Designing a minibinder against a Lachnellula cupin

How can a small protein grip a surface where strand backbone, nonpolar side chains and charged groups lie side by side? That is the problem posed by this site on a cupin type-2 domain-containing protein from Lachnellula. All structures and outcomes here are computed predictions, untested by experiment.

Target sequence: MTAKPNTSSAVHHHGEQDTIIFAKSGHGTILSNEGKTRQDLSPGDFALIPAWTEHQEANEGEEEVVWIISRSGGSPVVVNLEGWGGKMK

Starting binder, 94 residues: MSREEMERRLREVARELERRAEENPEYRDLYRHMASLVRAWADNPDLLEREQEIPEEFIFLFMIGMGDVFRALGFDIVLVWKGGRRVRVSISRQ

Structure prediction before any mutation:
Amino acid sequence: MTAKPNTSSAVHHHGEQDTIIFAKSGHGTILSNEGKTRQDLSPGDFALIPAWTEHQEANEGEEEVVWIISRSGGSPVVVNLEGWGGKMK
Amino acid sequence: MSREEMERRLREVARELERRAEENPEYRDLYRHMASLVRAWADNPDLLEREQEIPEEFIFLFMIGMGDVFRALGFDIVLVWKGGRRVRVSISRQ
Repeated sequence: MTAKPNTSSAVHHHGEQDTIIFAKSGHGTILSNEGKTRQDLSPGDFALIPAWTEHQEANEGEEEVVWIISRSGGSPVVVNLEGWGGKMK
Repeated sequence: MSREEMERRLREVARELERRAEENPEYRDLYRHMASLVRAWADNPDLLEREQEIPEEFIFLFMIGMGDVFRALGFDIVLVWKGGRRVRVSISRQ
């Protein structure tokens, strides 16, 4: 998955699925805790986002970010929210 | 969540990790290490802002185990392996 500069995902979670995100290239950000907590990923970093955890991927930089993403379970679950703690879209 | 409630709940996480150490002899040292680290965070939250130092052979077991225990006890947690022995941890209330 490639994220263009100055873009971000919706706030979302993946239900019962755990997510592993690998930063193959570029410098990306994972936001959590109502946007108050940030984890910056450099190339080579792995993040674990457990089930039900609201988060947002962001590319605040000027270069593309290439994410490699793995989720538990057989079918992907994405629950996009109207914001942190919000209703499902 | 108040700082006092966070400290109390982190000590609850540490107790659960010690219980798992007793129940899982193969992983006893890992669980006790995790419990010791969580108690240190409860005593001094500034330590959470630092990269945690974890033996390389235990990185993924550490991340999975912490993810499981913290989620079970009502926390959100995001863990990032920075290579080598370095892990950053972000913890908040669910």

Each trial makes substitutions in the template, the best binder so far, and is compared with it.

1. Is G to Q at position 67 affinity-enhancing, affinity-reducing or neutral? Result: Predicted to be strongly affinity-reducing. G67, in the binder's third helix, just grazes target P50, and the variant has no reliable bound pose. There may be too little room here for glutamine.

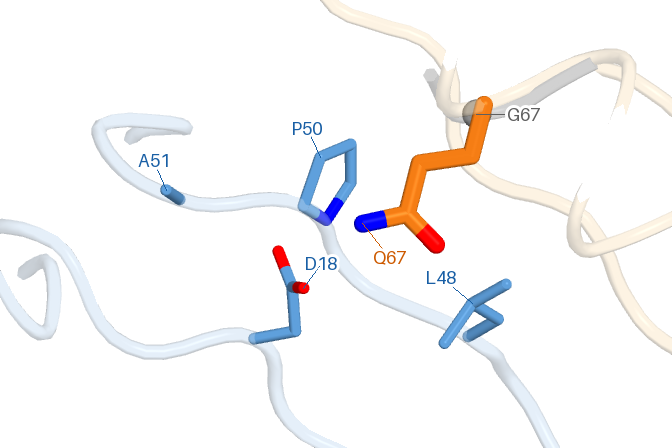
G to Q at position 67, with the old residue gray, the new one orange, and target D18, L48, P50 and A51 blue. Here and below, any dashes link polar atoms that lie close in one sampled model; the discussion ignores those that don't recur across predictions.

2. Is combining I to T at position 77, V to R at 80 and K to R at 82 neutral for binding? Result: No, it is predicted to be highly detrimental. In the template's second strand, I77 rests on target P50, V80 meets target Q39, L41, D45 and A47, and K82 forms a salt bridge with target D45. No convincing complex emerges for the variant. A bulky charge may suit V80's partly nonpolar surroundings poorly, but the substitutions are not separated here.

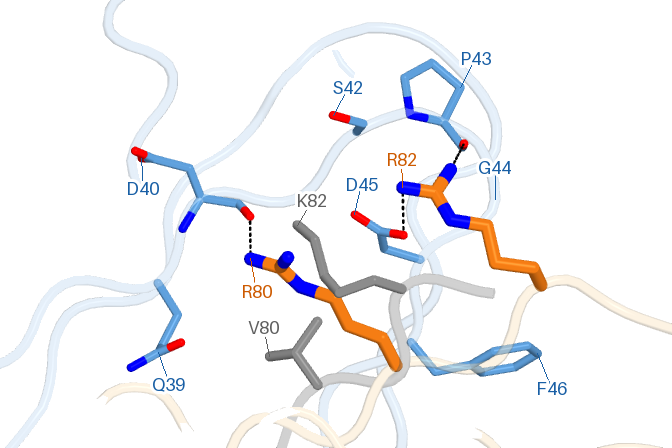
V to R at position 80 and K to R at 82, near target Q39, D40, D45 and F46.

3. Does R to E at position 88 raise, lower or preserve binding? Result: It preserves predicted binding, and the template stays. This third-strand residue trades a backbone hydrogen bond to target Q39 for packing against it. Binder V78 also gains packing on that glutamine, while binder S90 loses its hydrogen bond to it. These changes may roughly cancel.

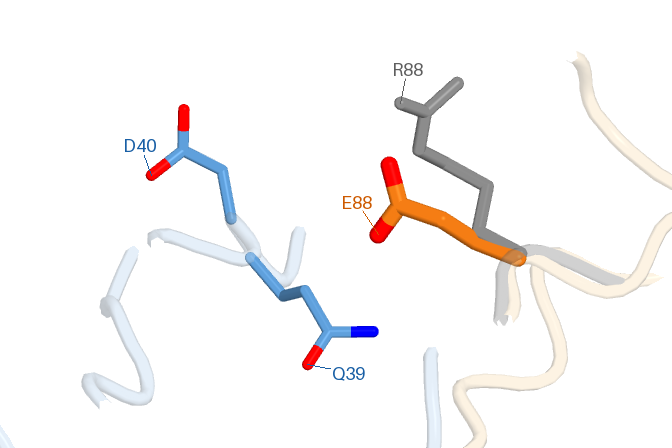
R to E at position 88, with target Q39 and D40.

4. What does D to E at position 76 do to binding? Result: Nothing notable; predicted binding holds steady, and D76 is kept. The second-strand aspartate lies against target T53, whereas the longer glutamate only brushes target N33 and E54. The original packing seems dispensable.

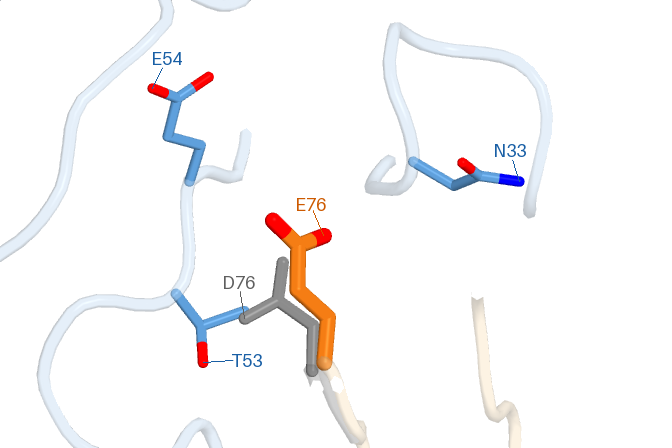
D to E at position 76, with target N33, T53 and E54.

5. What is the likely effect of W to R at position 81? Result: A predicted gain in binding, making this the new template. Both second-strand residues pair with target F46 through backbone hydrogen bonding and pack against it. Arginine's long chain and flat charged tip can lie along an aromatic ring, which may let it stand in for tryptophan. Binder R88 adds packing on target Q39, though the contacts do not fully explain the gain.

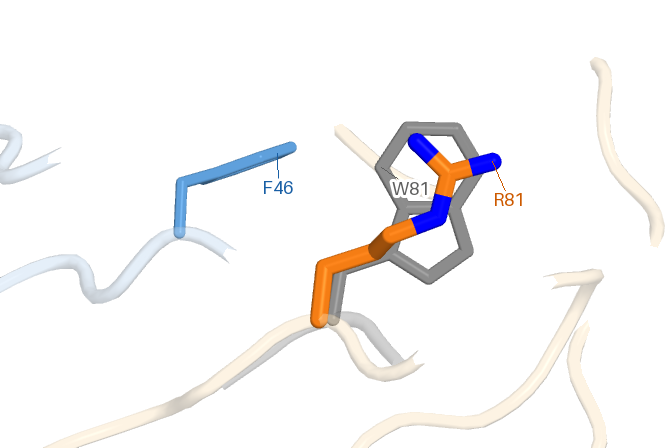
W to R at position 81, beside target F46.

6. How would you classify G to A at position 67 with D to Y at 76: enhancing, reducing or neutral? Result: Neutral for predicted affinity, so neither is kept. A67 lightly touches target L48 and P50, suggesting that a methyl group fits where glutamine does not. Y76 packs against target W52 as well as T53, while binder S90 loses packing on target Q39.

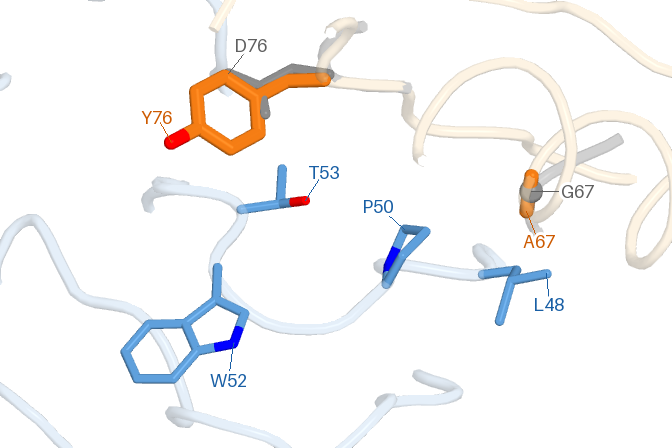
G to A at position 67 and D to Y at 76, with target L48, P50, W52 and T53.

7. Is R to I at position 71 with K to Y at 82 a neutral change? Result: No, it is computed to be very detrimental. In the template, helical R71 leans on target P50 and hydrogen-bonds to the backbone of target A51, while K82 engages target D45 and the D40 backbone. The variant cannot be placed with confidence. Isoleucine cannot supply that hydrogen bond, nor tyrosine a salt bridge, so either could be responsible.

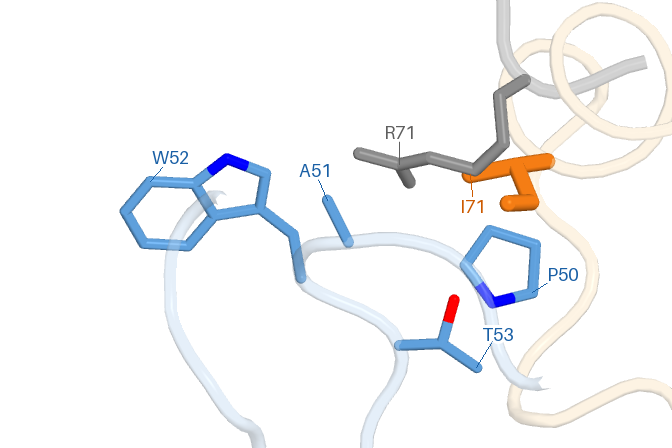
R to I at position 71, laid onto the template's pose, with target P50, A51, W52 and T53.

8. Does K to R at position 82 alone raise, lower or preserve binding? Result: It lowers predicted binding sharply. Arginine keeps lysine's salt bridge to target D45 and hydrogen bond to the target D40 backbone, and adds a hydrogen bond to target Q39. Binder S90 loses packing on that glutamine, but this also happens in trial 6 without harm. The contacts leave the loss unexplained; positive charge alone is apparently not enough.

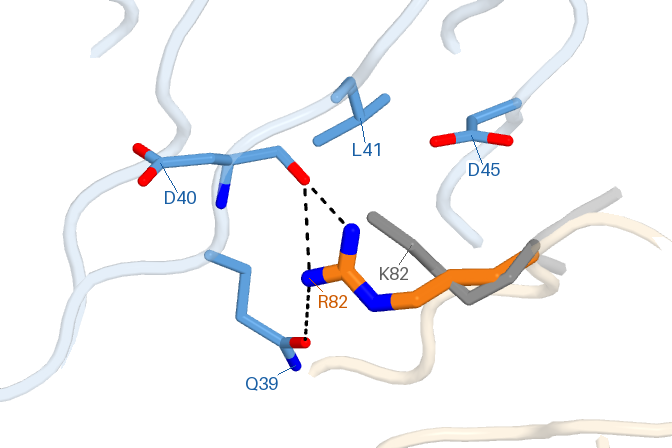
K to R at position 82, with target Q39, D40, L41 and D45.

9. What does S to Q at position 90 do to binding? Result: It weakens modelled binding. The third-strand serine hydrogen-bonds to and packs against target Q39. Glutamine does both, and also reaches target T37 and the R38 backbone. Holding a longer, flexible side chain in place may cost more than these contacts return.

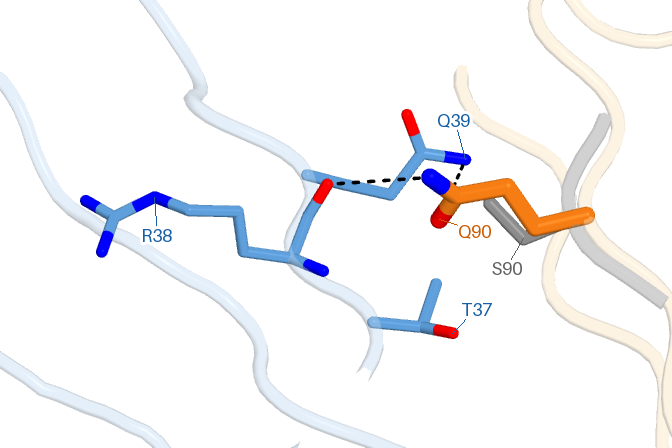
S to Q at position 90, with target T37, R38 and Q39.

10. What is the likely effect of M to L at position 63, I to V at 77 and S to A at 90? Result: A large predicted loss. In the third helix, M63 spans target F46 and L48, but leucine reaches only F46. V77 still meets target P50, while A90 gives up the hydrogen bond to target Q39. Binder L79 gains packing on target L48, and binder R88 shifts its hydrogen bonding from target Q39 to R38. No single substitution can be blamed.

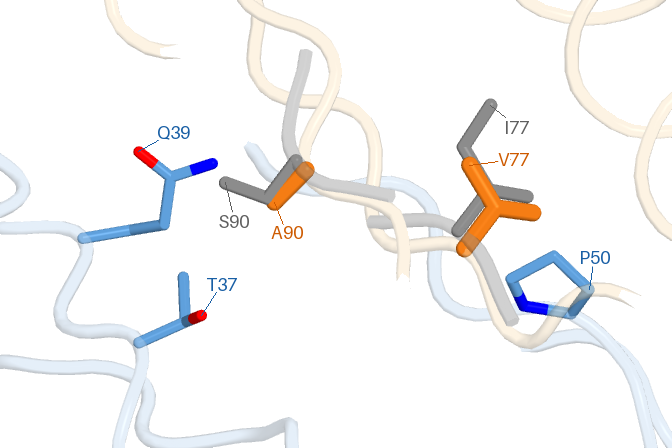
I to V at position 77 and S to A at 90, with target T37, Q39 and P50.

11. Is M to I at position 63 affinity-enhancing, affinity-reducing or neutral? Result: Strongly affinity-reducing in the prediction. Both residues contact target F46 and L48, so no missing partner explains it. Flexible, unbranched methionine may fit this nonpolar patch, and its own helix, better than isoleucine.

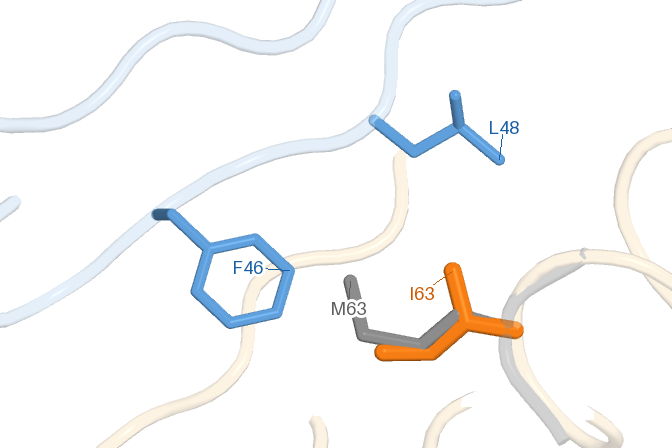
M to I at position 63, with target F46 and L48.

12. Is L to S at position 47 with I to S at 77 neutral for binding? Result: No, it is predicted to be beneficial, and both enter the template. Binder position 47, in a loop, has no lasting target contact before or after. S77 exchanges packing on target P50 for glancing contacts with target L48, P50 and T53. Binder L79 gains packing on target L48, while binder S90 loses it on target Q39. A smaller residue might let the strand settle differently, but neither substitution is tested alone.

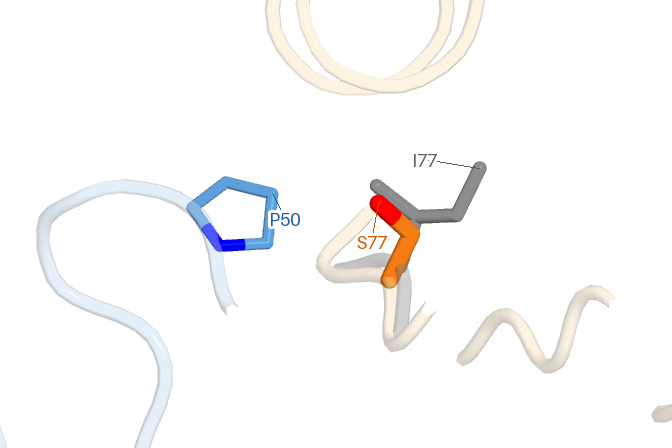
I to S at position 77, beside target P50.

13. Does K to R at position 82 with I to L at 91 raise, lower or preserve binding? Result: It greatly lowers predicted binding. Third-strand position 91 has no stable target contact with either residue. R82 keeps lysine's links to target D40 and D45, adding packing on D45 and a hydrogen bond to target Q39. Given trial 8, arginine is the probable cause.

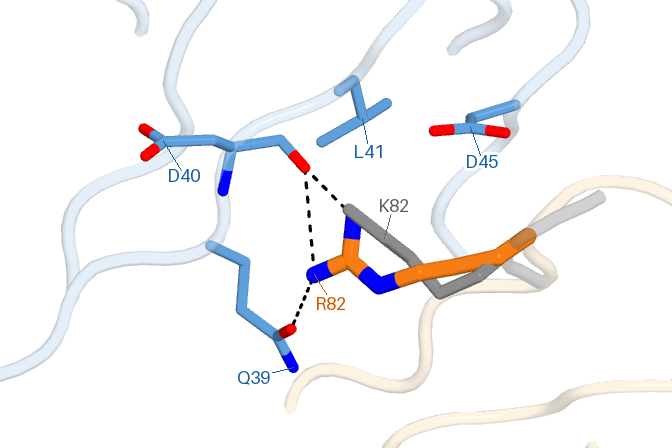
K to R at position 82, among target Q39, D40, L41 and D45.

14. What do Q to L at position 52, I to F at 64 and D to S at 68 do to binding? Result: They strengthen predicted binding, and all join the template. In the third helix, I64 only skims target L48, whereas F64 packs against target D18, I20 and L48. Binder positions 52 and 68 make no persistent target contact either way, and binder G83 loses a backbone hydrogen bond to target D45. The ring's wider coverage is a plausible source of the gain, though it is not isolated.

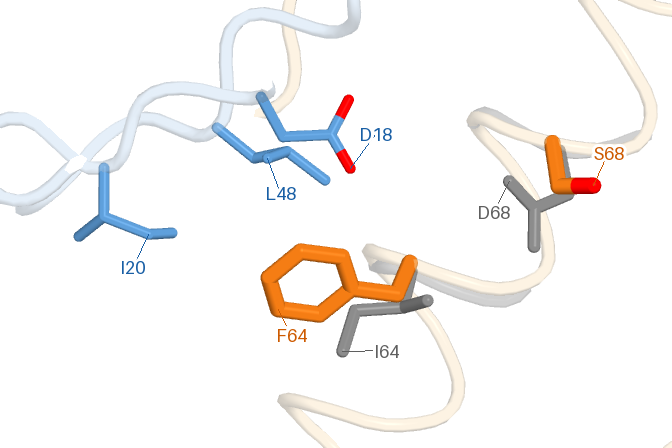
I to F at position 64 and D to S at 68, with target D18, I20 and L48.

15. What is the likely effect of M to S at position 63, R to Y at 71 and K to M at 82? Result: A large predicted loss, with no dependable pose. Binder R71 only brushes target A51 and W52 in this template. Serine is probably too small to replace M63 against target F46 and L48, and uncharged methionine cannot form K82's salt bridge with target D45. Each substitution's share is unknown.

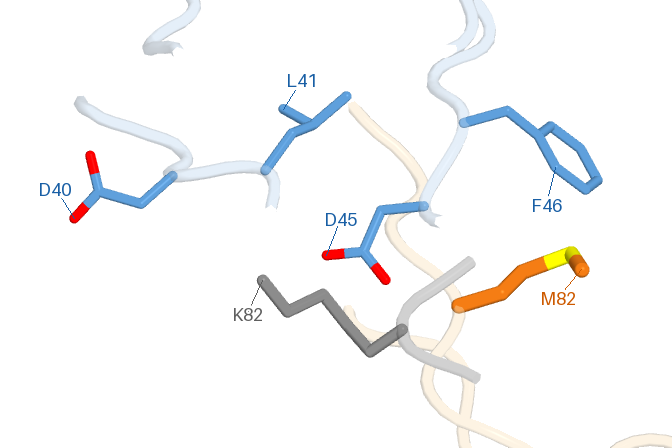
K to M at position 82, laid onto the template's pose, with target D40, L41, D45 and F46.

16. Is D to T at position 76 with V to M at 80 affinity-enhancing, affinity-reducing or neutral? Result: Computed to be strongly affinity-reducing. T76 still meets target T53, and M80 retains valine's partners, target Q39, L41 and A47. However, binder V78, between them, loses its backbone hydrogen bond to target Q39. The longer methionine may displace the strand, although threonine could contribute.

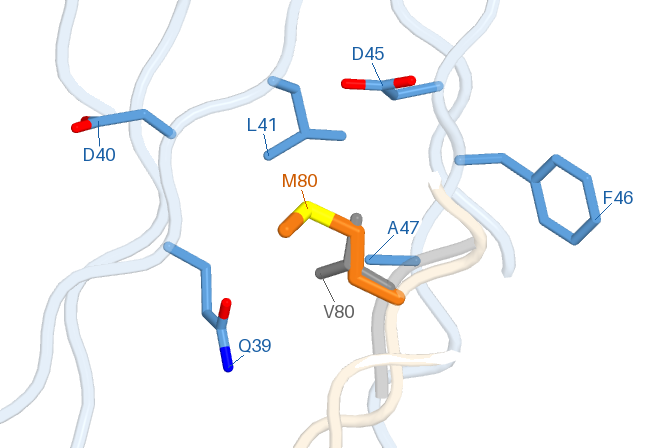
V to M at position 80, with target residues including Q39, L41 and A47.

The best design comes from trial 14 and is predicted to bind far better than the start. It carries L to S at position 47, Q to L at 52, I to F at 64, D to S at 68, I to S at 77 and W to R at 81.

Final sequence: MSREEMERRLREVARELERRAEENPEYRDLYRHMASLVRAWADNPDSLERELEIPEEFIFLFMFGMGSVFRALGFDSVLVRKGGRRVRVSISRQ

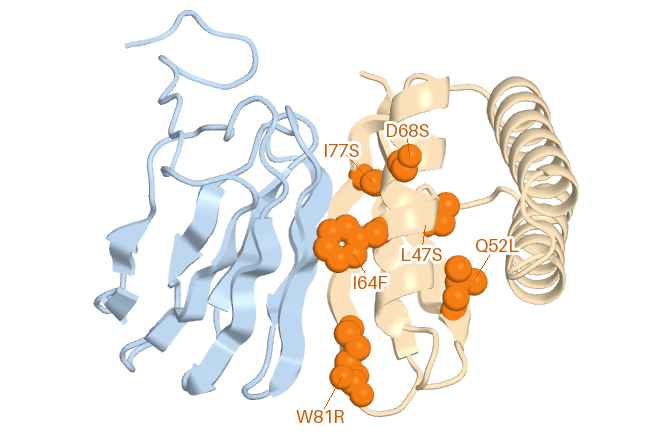
The final complex, with the target pale blue, the binder pale orange and side chains that differ from the start as orange spheres.

The predictions favor a binder strand anchored by backbone hydrogen bonds, from V78, L79 and R81 to target Q39, L48 and F46 respectively. Along it, they favor compact valine at 80, arginine over tryptophan at 81, and specifically lysine at 82, facing target D40 and D45. Serine is preferred to glutamine at binder position 90, beside target Q39. On the helix, the favored pairing is flexible M63 against target F46 and L48 with aromatic F64 against target D18, I20 and L48, although F64, like S77, is supported only in combination.

Binder positions 76 and 88 tolerate some change. The predictions argue against glutamine at 67, isoleucine at 63, arginine at 82 and, less directly, long side chains at 80, even where a substitution looks conservative or adds contacts.